# Substitutions in a minibinder against a DUF1579 protein

A histidine in one loop of the target met the starting binder from several sides, forming backbone hydrogen bonds with its N-terminal loop and lying against a lysine and a tyrosine. The target was a DUF1579 domain-containing protein from a Deltaproteobacteria bacterium, and the binder was a three-helix design of 70 residues. All structures and outcomes here were computed, and none was measured in a laboratory.

Target sequence: MSDRRALMTAHEAEAALARLNFVLGEWRIVGRLHEAPVTGICAARRALNGAFVEVHEQVYGASGELEYEDLCVYAYNEQYHELEVHQFTAPSSHAAFLALALESGPGVRWAPRTTLAPLVRLQPHESGVGFTEEVWHADSPTADVYLRFLPR

Starting binder: MRRLRKNGKVSDEDFQRFWDIVQAYGYQGRELTPEDIALIRRVYKEEYGYSDDLVEESFRRLREFHASRR

A model of the two together, with the target as the first chain:
């Protein structure tokens, strides 16, 4: 019984993490933080024998200044049966735990379980090339953050 | 946390403390002091611009998450 439960849990974890397969690889970023144009780079990979997905972003403003750098670690939470993301960011060294709500479609949507905002959506781009990240912090018709991830 | 901030009206220190407090309450079972509640409310209103109704909804969801950990 415990072996069967462990195999079912491992299957659930793999299925959940596979929902992020579209973000794996190396990407260039173009987009905006609010009204400010930004560029950047991203590298995402499976880590620790495939148990996690790591996403490392470095995003720069128009004058070349670092706007932010973060590392997001996605893990399956067996207690809640859902993905979590753990975010570590610069220039401030924060750690945040954010609960992830899985969508039925090809992308993922998440919001902190401890707050109602921000809402984040990651989804494959409709063109079939790369993906997008959108963030909004209020009930707004447009995203406050829009990032397009393109093949390097 | 630039992409998690709406406007930056709350200091970096207070925003970090806000996240530490809501995570300690939500994930680790630490209770909220009156000072914690005041900071959370200020972040909701000043940084995110929540109406009073949305502030109360946010606290309700936070308390529900805290309870669901049991």
């Amino acid at each position: 019984m415990s072996d069967r439960r462990a195999l079912m849990t491992a299957h659930e974890a793999e299925a959940a993490l596979a929902r992020l397969n579209f973000v794996l690889g190396e990407w260039r970023i173009v987009g905006r933080l609010h009204e400010a144009p930004v560029t950047g780079i991203c590298a995402a990979r499976r880590a620790l024998n495939g148990a996690f997905v790591e996403v490392h972003e470095q995003v720069y403003g128009a004058s070349g200044e670092l706007e932010y750098e973060d590392l997001c670690v996605y893990a399956y939470n067996e207690q809640y049966h859902e993905l979590e993301v753990h975010q570590f960011t610069a220039p401030s060294s924060h750690a945040a735990f954010l609960a992830l709500a899985l969508e039925s479609g090809p992308g993922v949507r998440w919001a902190p379980r401890t707050t109602l905002a921000p809402l984040v959506r990651l989804q494959p781009h409709e063109s079939g090339v790369g993906f997008t990240e959108e963030v909004w912090h209020a009930d707004s018709p447009t995203a406050d953050v829009y990032l397009r991830f393109l093949p390097r | 946390m630039r992409r998690l901030r709406k406007n930056g009206k709350v200091s970096d220190e207070d925003f970090q403390r806000f996240w530490d407090i809501v995570q300690a309450y939500g994930y680790q079972g630490r209770e909220l002091t009156p000072e914690d509640i005041a900071l959370i409310r200020r972040v909701y209103k000043e940084e995110y611009g929540y109406s009073d109704d949305l502030v109360e909804e946010s606290f309700r969801r936070l308390r529900e998450f805290h309870a669901s950990r049991r």

## Leu4Phe, Gln23Asn and Ser58Asn

Binder Leu4, in the N-terminal loop, rested on target Pro118. Gln23 in helix 1 touched target Ala96, and Ser58 in helix 3 touched target Leu116. Following these substitutions, the complex showed improved predicted binding, and the variant became the current lead.

Phe4 kept Pro118, reached target Gln87, Trp110 and Val120, and formed a backbone hydrogen bond with target His137. Asn58 added a hydrogen bond to the Leu116 backbone, while Asn23 only grazed the target. The larger ring plausibly filled more space, although no substitution could be credited alone.

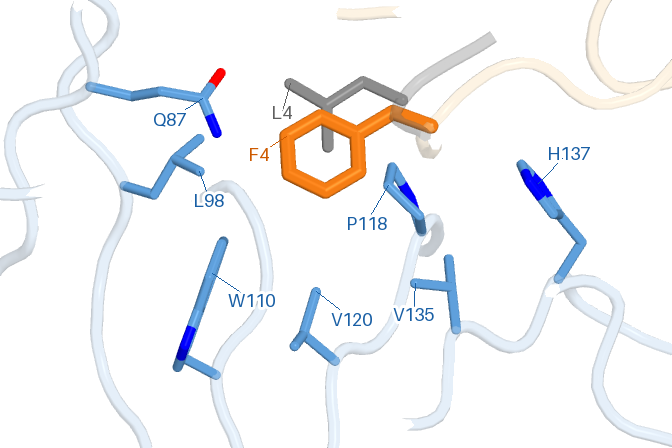
Leu4Phe, with the old side chain gray, the new one orange, and target residues including Gln87, Trp110, Pro118 and Val120 blue. Each close-up shows one of several predicted models, with close polar atoms joined by dashes; the discussion ignores those that don't recur across predictions.

## Arg2Tyr, Asp20Glu and Tyr44Arg

Binder Arg2 formed a salt bridge with target Glu67 and lay against target Tyr68. Asp20 in helix 1 hydrogen-bonded to target His94, and Tyr44 in helix 2 touched target Thr115. The combined change seemed to hurt predicted binding, so the lead stayed. The variant could not be placed reliably, leaving the cause open.

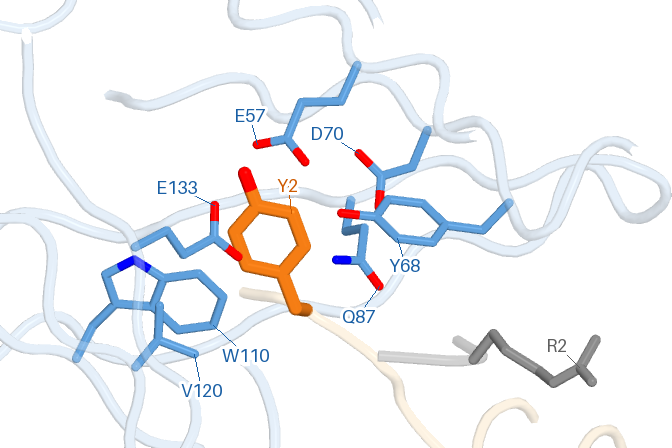
Arg2Tyr overlaid on the lead's pose, near target Tyr68, Asp70 and Glu133.

## Tyr44His, Tyr48Arg and Tyr50Phe

These binder tyrosines, in helix 2 and the following loop, touched target Thr115, His137 and Ala138, respectively. With all three replaced, the design ended up a far weaker predicted binder and was set aside. Its position was uncertain, but lost aromatic packing may have contributed.

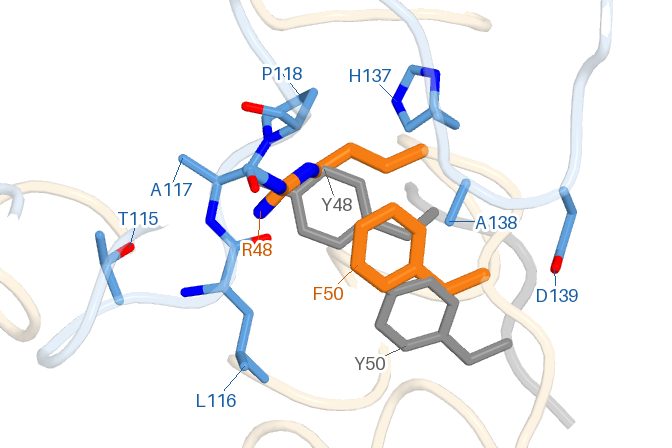
Tyr48Arg and Tyr50Phe with target Ala117, His137 and Ala138.

## Tyr50Phe

This substitution removed only the hydroxyl from the binder ring beside target Ala138. The variant was predicted to be roughly affinity-neutral and was not kept.

Phe50 still touched Ala138. Binder Asn23 and Tyr44 gained hydrogen bonds to target Thr114 and Thr115, while binder Lys6 lost one to target Ser140. The hydroxyl appeared dispensable, which pointed to positions 44 and 48 in the preceding loss.

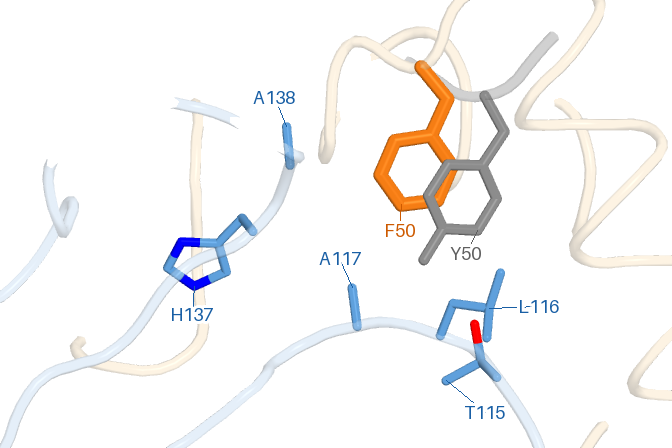
Tyr50Phe beside target Ala117, His137 and Ala138.

## Phe4Thr

Binder Phe4 lay among target Gln87, Trp110, Pro118 and Val120. Following Phe4Thr, the complex showed greatly impaired predicted binding. No dependable structure emerged, but a short, polar side chain probably could not cover this largely nonpolar patch. The lead kept Phe4.

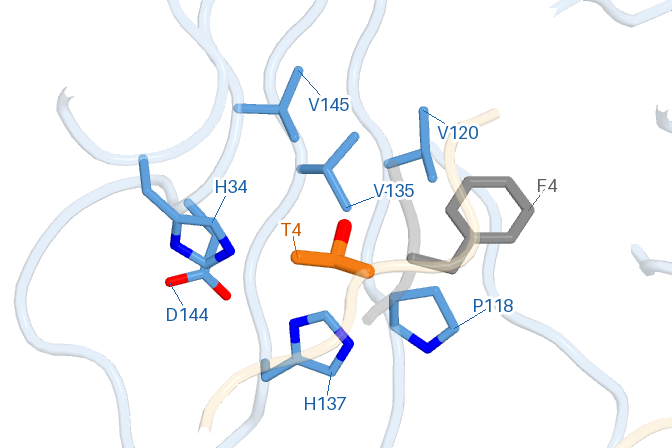
Phe4Thr with target Pro118, Val120 and His137.

## Met1Tyr, Tyr27Phe and Arg69Gln

Binder Met1 touched target Thr89, Tyr27 in helix 1 met target Phe97, and Arg69 in helix 3 leaned on target Tyr80. Together the changes seemed to hurt modelled binding and were dropped. The new contacts were too uncertain to show which mattered.

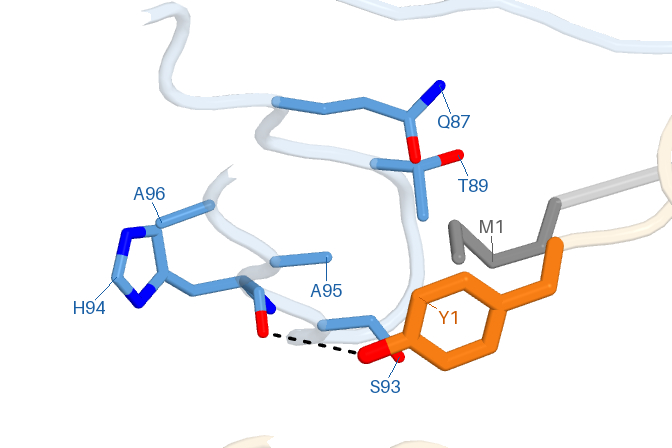
Met1Tyr near target Gln87, Thr89 and His94.

## Arg3Phe

Binder Arg3, in the N-terminal loop, formed salt bridges with target Glu57, Asp70 and Glu133 and touched Tyr68. With phenylalanine swapped in, the design ended up a weaker predicted binder, so Arg3 remained. The geometry was unresolved, though a neutral ring would be expected to suit this acidic cluster less well.

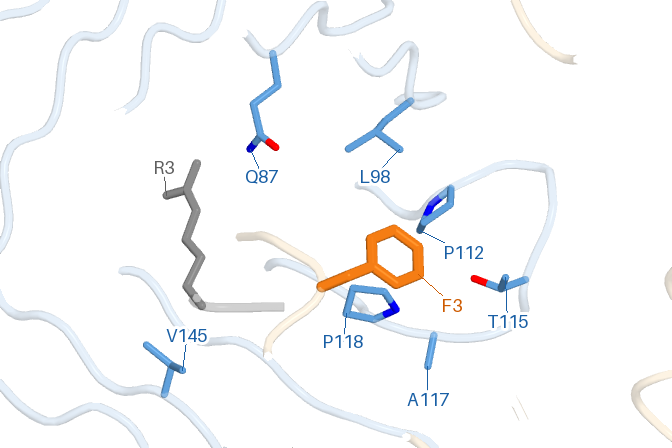
Arg3Phe overlaid on the lead's pose, with target Gln87, Leu98 and Pro118.

## Arg61Tyr

Binder Arg61, in helix 3, lay against target Leu116. The tyrosine variant was computed to be affinity-reducing and was discarded. It had no trustworthy placement, but a rigid ring may have followed this target loop less easily than arginine's flexible chain.

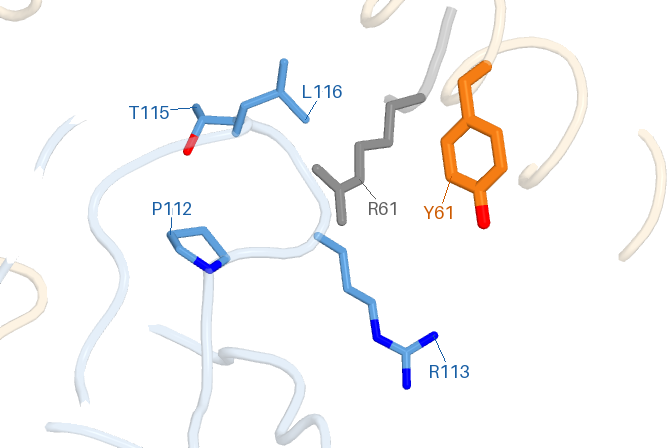
Arg61Tyr overlaid on the lead's pose, beside target Arg113, Thr115 and Leu116.

## Tyr44Met

The ring of binder Tyr44 rested on target Thr115. Following Tyr44Met, predicted binding was severely impaired, and the lead was unchanged. Although the new contacts could not be established, the result suggested that hydrophobicity alone did not replace tyrosine.

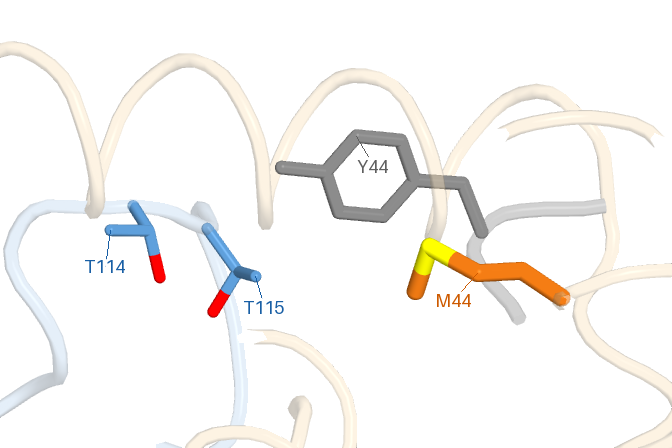
Tyr44Met overlaid on the lead's pose, near target Thr114 and Thr115.

## Arg2His, Trp19Arg and Tyr27Ile

Binder Arg2 paired with target Glu67. In helix 1, Trp19 covered target Pro112 and Pro118, and Tyr27 met target Phe97. These changes seemed to hurt predicted binding badly and were not retained. No clear bound arrangement was found. Putting a charge where an indole had covered prolines was one possible cost among several.

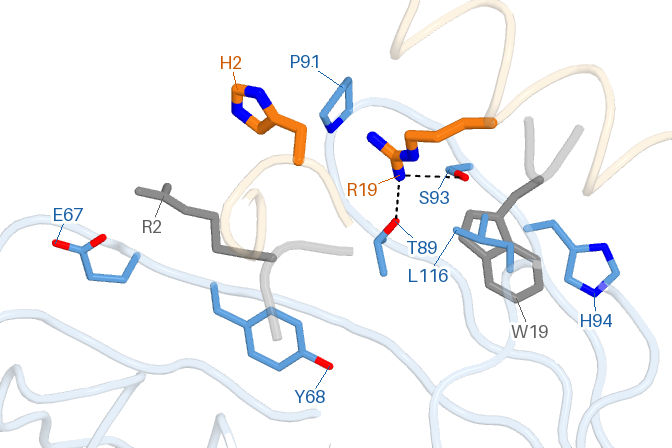
Trp19Arg and Arg2His with target Glu67, Tyr68, His94 and Leu116.

## Tyr44Asp

Here a short carboxylate replaced the binder ring on target Thr115. The design ended up a weaker predicted binder, and Tyr44 stayed. Methionine and aspartate both lack tyrosine's ring and hydroxyl, a plausible common cause, but without reliable structures aspartate's smaller penalty went unexplained.

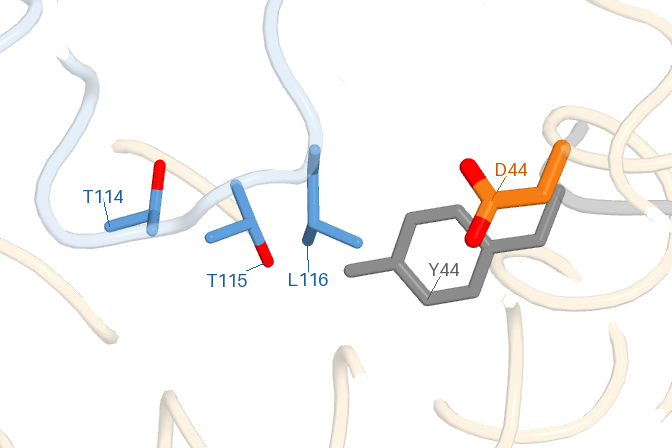
Tyr44Asp beside target Thr114, Thr115 and Leu116.

## Lys6Gln, Phe18Tyr and Arg61Pro

Binder Lys6, in the N-terminal loop, touched target His137, hydrogen-bonded to Ser140 and paired with Asp144. Binder Phe18 in helix 1 brushed target Thr115, and Arg61 met target Leu116. The variant was predicted to be strongly affinity-reducing and was dropped. Its placement was doubtful, but losing a charge pair or disrupting helix 3 with proline could each have contributed.

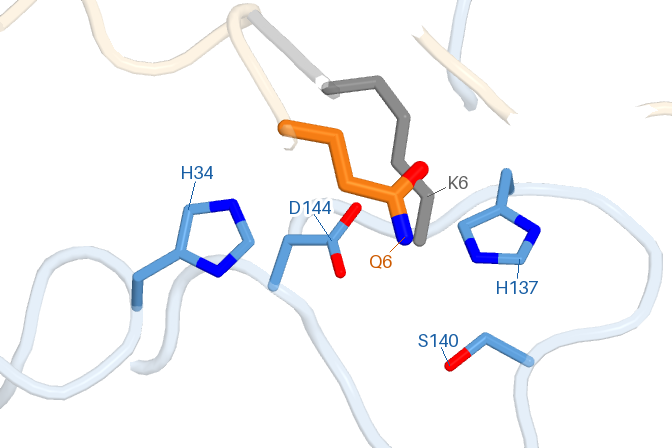
Lys6Gln with target His137, Ser140 and Asp144.

## Phe4Arg, Arg5Glu and Tyr48Val

Binder Phe4 occupied the patch around target Pro118, Arg5 made a backbone hydrogen bond with target His34, and Tyr48 touched target His137. Following these substitutions, the complex showed much poorer computed binding, and the lead stood. Contacts were unresolved, though the loss was consistent with the preference for a ring suggested by Phe4Thr.

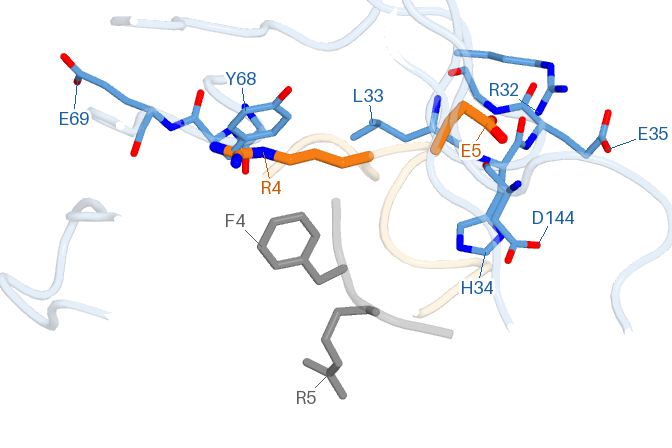
Phe4Arg and Arg5Glu overlaid on the lead's pose, near target His34, Glu35 and Glu67.

## Met1Phe, Arg2Ala and Glu57Gln

Binder Met1 touched target Thr89, Arg2 engaged target Glu67 and Tyr68, and binder Glu57 in helix 3 grazed target Leu116. The changes seemed to help predicted binding greatly, and this variant became the current lead.

The N-terminus moved. Phe1 entered a largely hydrophobic pocket lined by target Val23, Val55, Tyr74, Leu122, Phe131, Glu133 and Phe149. Ala2 touched target Trp110 and Val120 and made backbone hydrogen bonds with Gln87 and Glu133. Binder Arg3 lost its salt bridges but gained a backbone hydrogen bond with target His137, while Gln57 remained peripheral. Burial of the ring probably outweighed the lost charge pairs, although the substitutions were not separated.

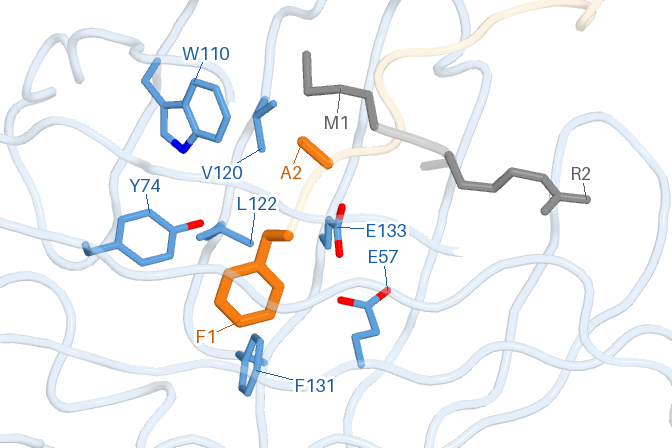
Met1Phe and Arg2Ala, with the old binder overlaid on the new pose, among target Tyr74, Trp110, Leu122 and Phe131.

## Tyr50Phe alongside Phe1 and Ala2

In this lead, binder Tyr50 hydrogen-bonded to the backbone of target His137 and touched Ala138. With phenylalanine swapped in, the design was predicted to bind much like the current lead, which was retained.

Phe50 kept Ala138 but lost the hydrogen bond, and binder Arg61 lost contacts with target Thr114 and Thr115. Binder Tyr48 gained packing against target Ala117. Again the hydroxyl seemed to add little overall.

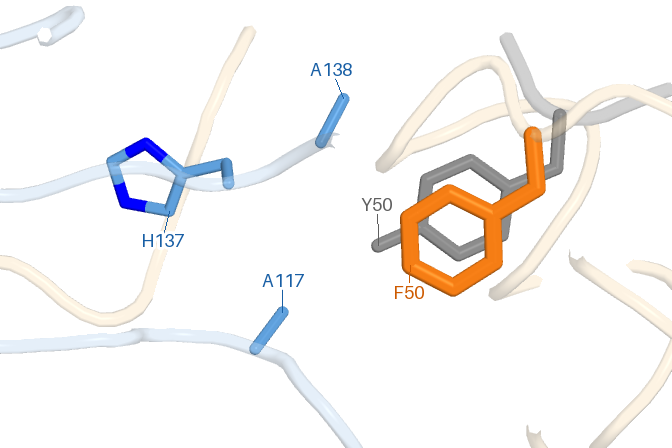
Tyr50Phe near target Ala117, His137 and Ala138.

## Ala2Glu

Binder Ala2 sat against target Trp110 and Val120, with backbone hydrogen bonds to Gln87 and Glu133. The glutamate variant was predicted to be sharply affinity-reducing, so Ala2 stayed.

Glu2 lay on target Tyr68, near the like charge of Glu67. Binder Phe1 lost target Val23, Val55 and Tyr74, while Arg3 regained its salt bridges. The larger, charged residue apparently pushed the terminus back toward its earlier arrangement, and the restored bridges did not compensate.

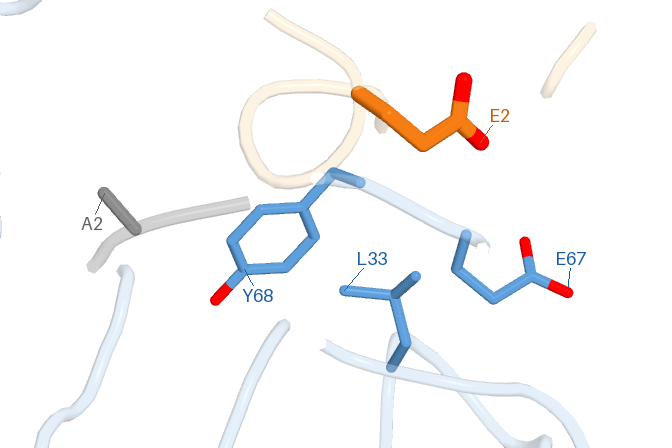
Ala2Glu, with the old binder overlaid on the new pose, near target Leu33, Glu67 and Tyr68.

## Arg70Gln

Binder Arg70, at the C-terminus, had no persistent contact with the target. Following Arg70Gln, the complex showed improved predicted binding, and the variant became the current lead. Gln70 also made no lasting contact, and binder Asn23 lost a hydrogen bond to target Thr114. The contacts did not explain the gain.

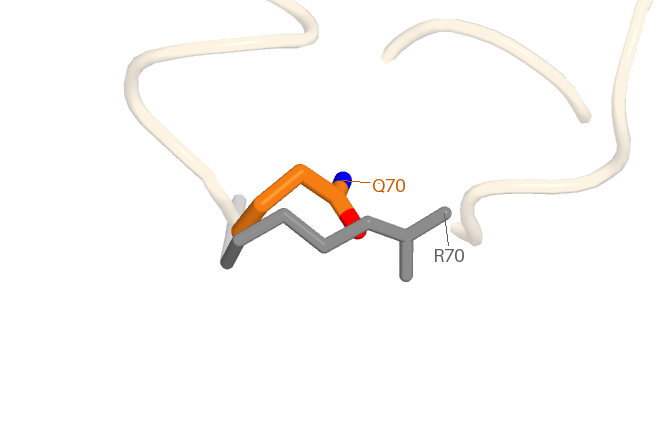
Arg70Gln, with no target residue near enough to be drawn.

## The resulting design and the target's preferences

The best design carried Met1Phe, Arg2Ala, Leu4Phe, Gln23Asn, Glu57Gln, Ser58Asn and Arg70Gln. Its interface was confidently modelled, and its predicted binding was far better than the starting binder's.

Final sequence: FARFRKNGKVSDEDFQRFWDIVNAYGYQGRELTPEDIALIRRVYKEEYGYSDDLVEQNFRRLREFHASRQ

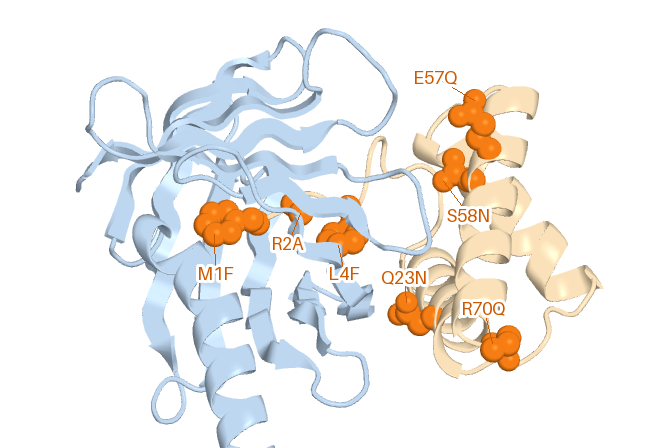
The whole final complex, with the target pale blue, the binder pale orange, and side chains differing from the start as orange spheres.

The predictions favored an N-terminal loop with phenylalanine at position 1 in the hydrophobic pocket, a small alanine at position 2 making backbone bonds to target Gln87 and Glu133, and phenylalanine at position 4 against target Pro118. Binder Arg3, Arg5, Lys6, Tyr48 and Tyr50 surrounded target His137, with phenylalanine serving about equally at position 50.

On the binder's helices, the favored design kept aromatic Trp19 against target Pro112 and Tyr27 against target Tyr80 and Phe97. Binder Asn58 and Arg61 hydrogen-bonded to the target backbone from Pro112 to Leu116. Tyrosine was preferred at position 44, although it was not among the final contacts.

The predictions disfavored glutamate at binder position 2, threonine at 4, aromatic replacements for Arg3 or Arg61, and methionine or aspartate at 44. They also argued against preserving N-terminal salt bridges at the cost of filling the pocket.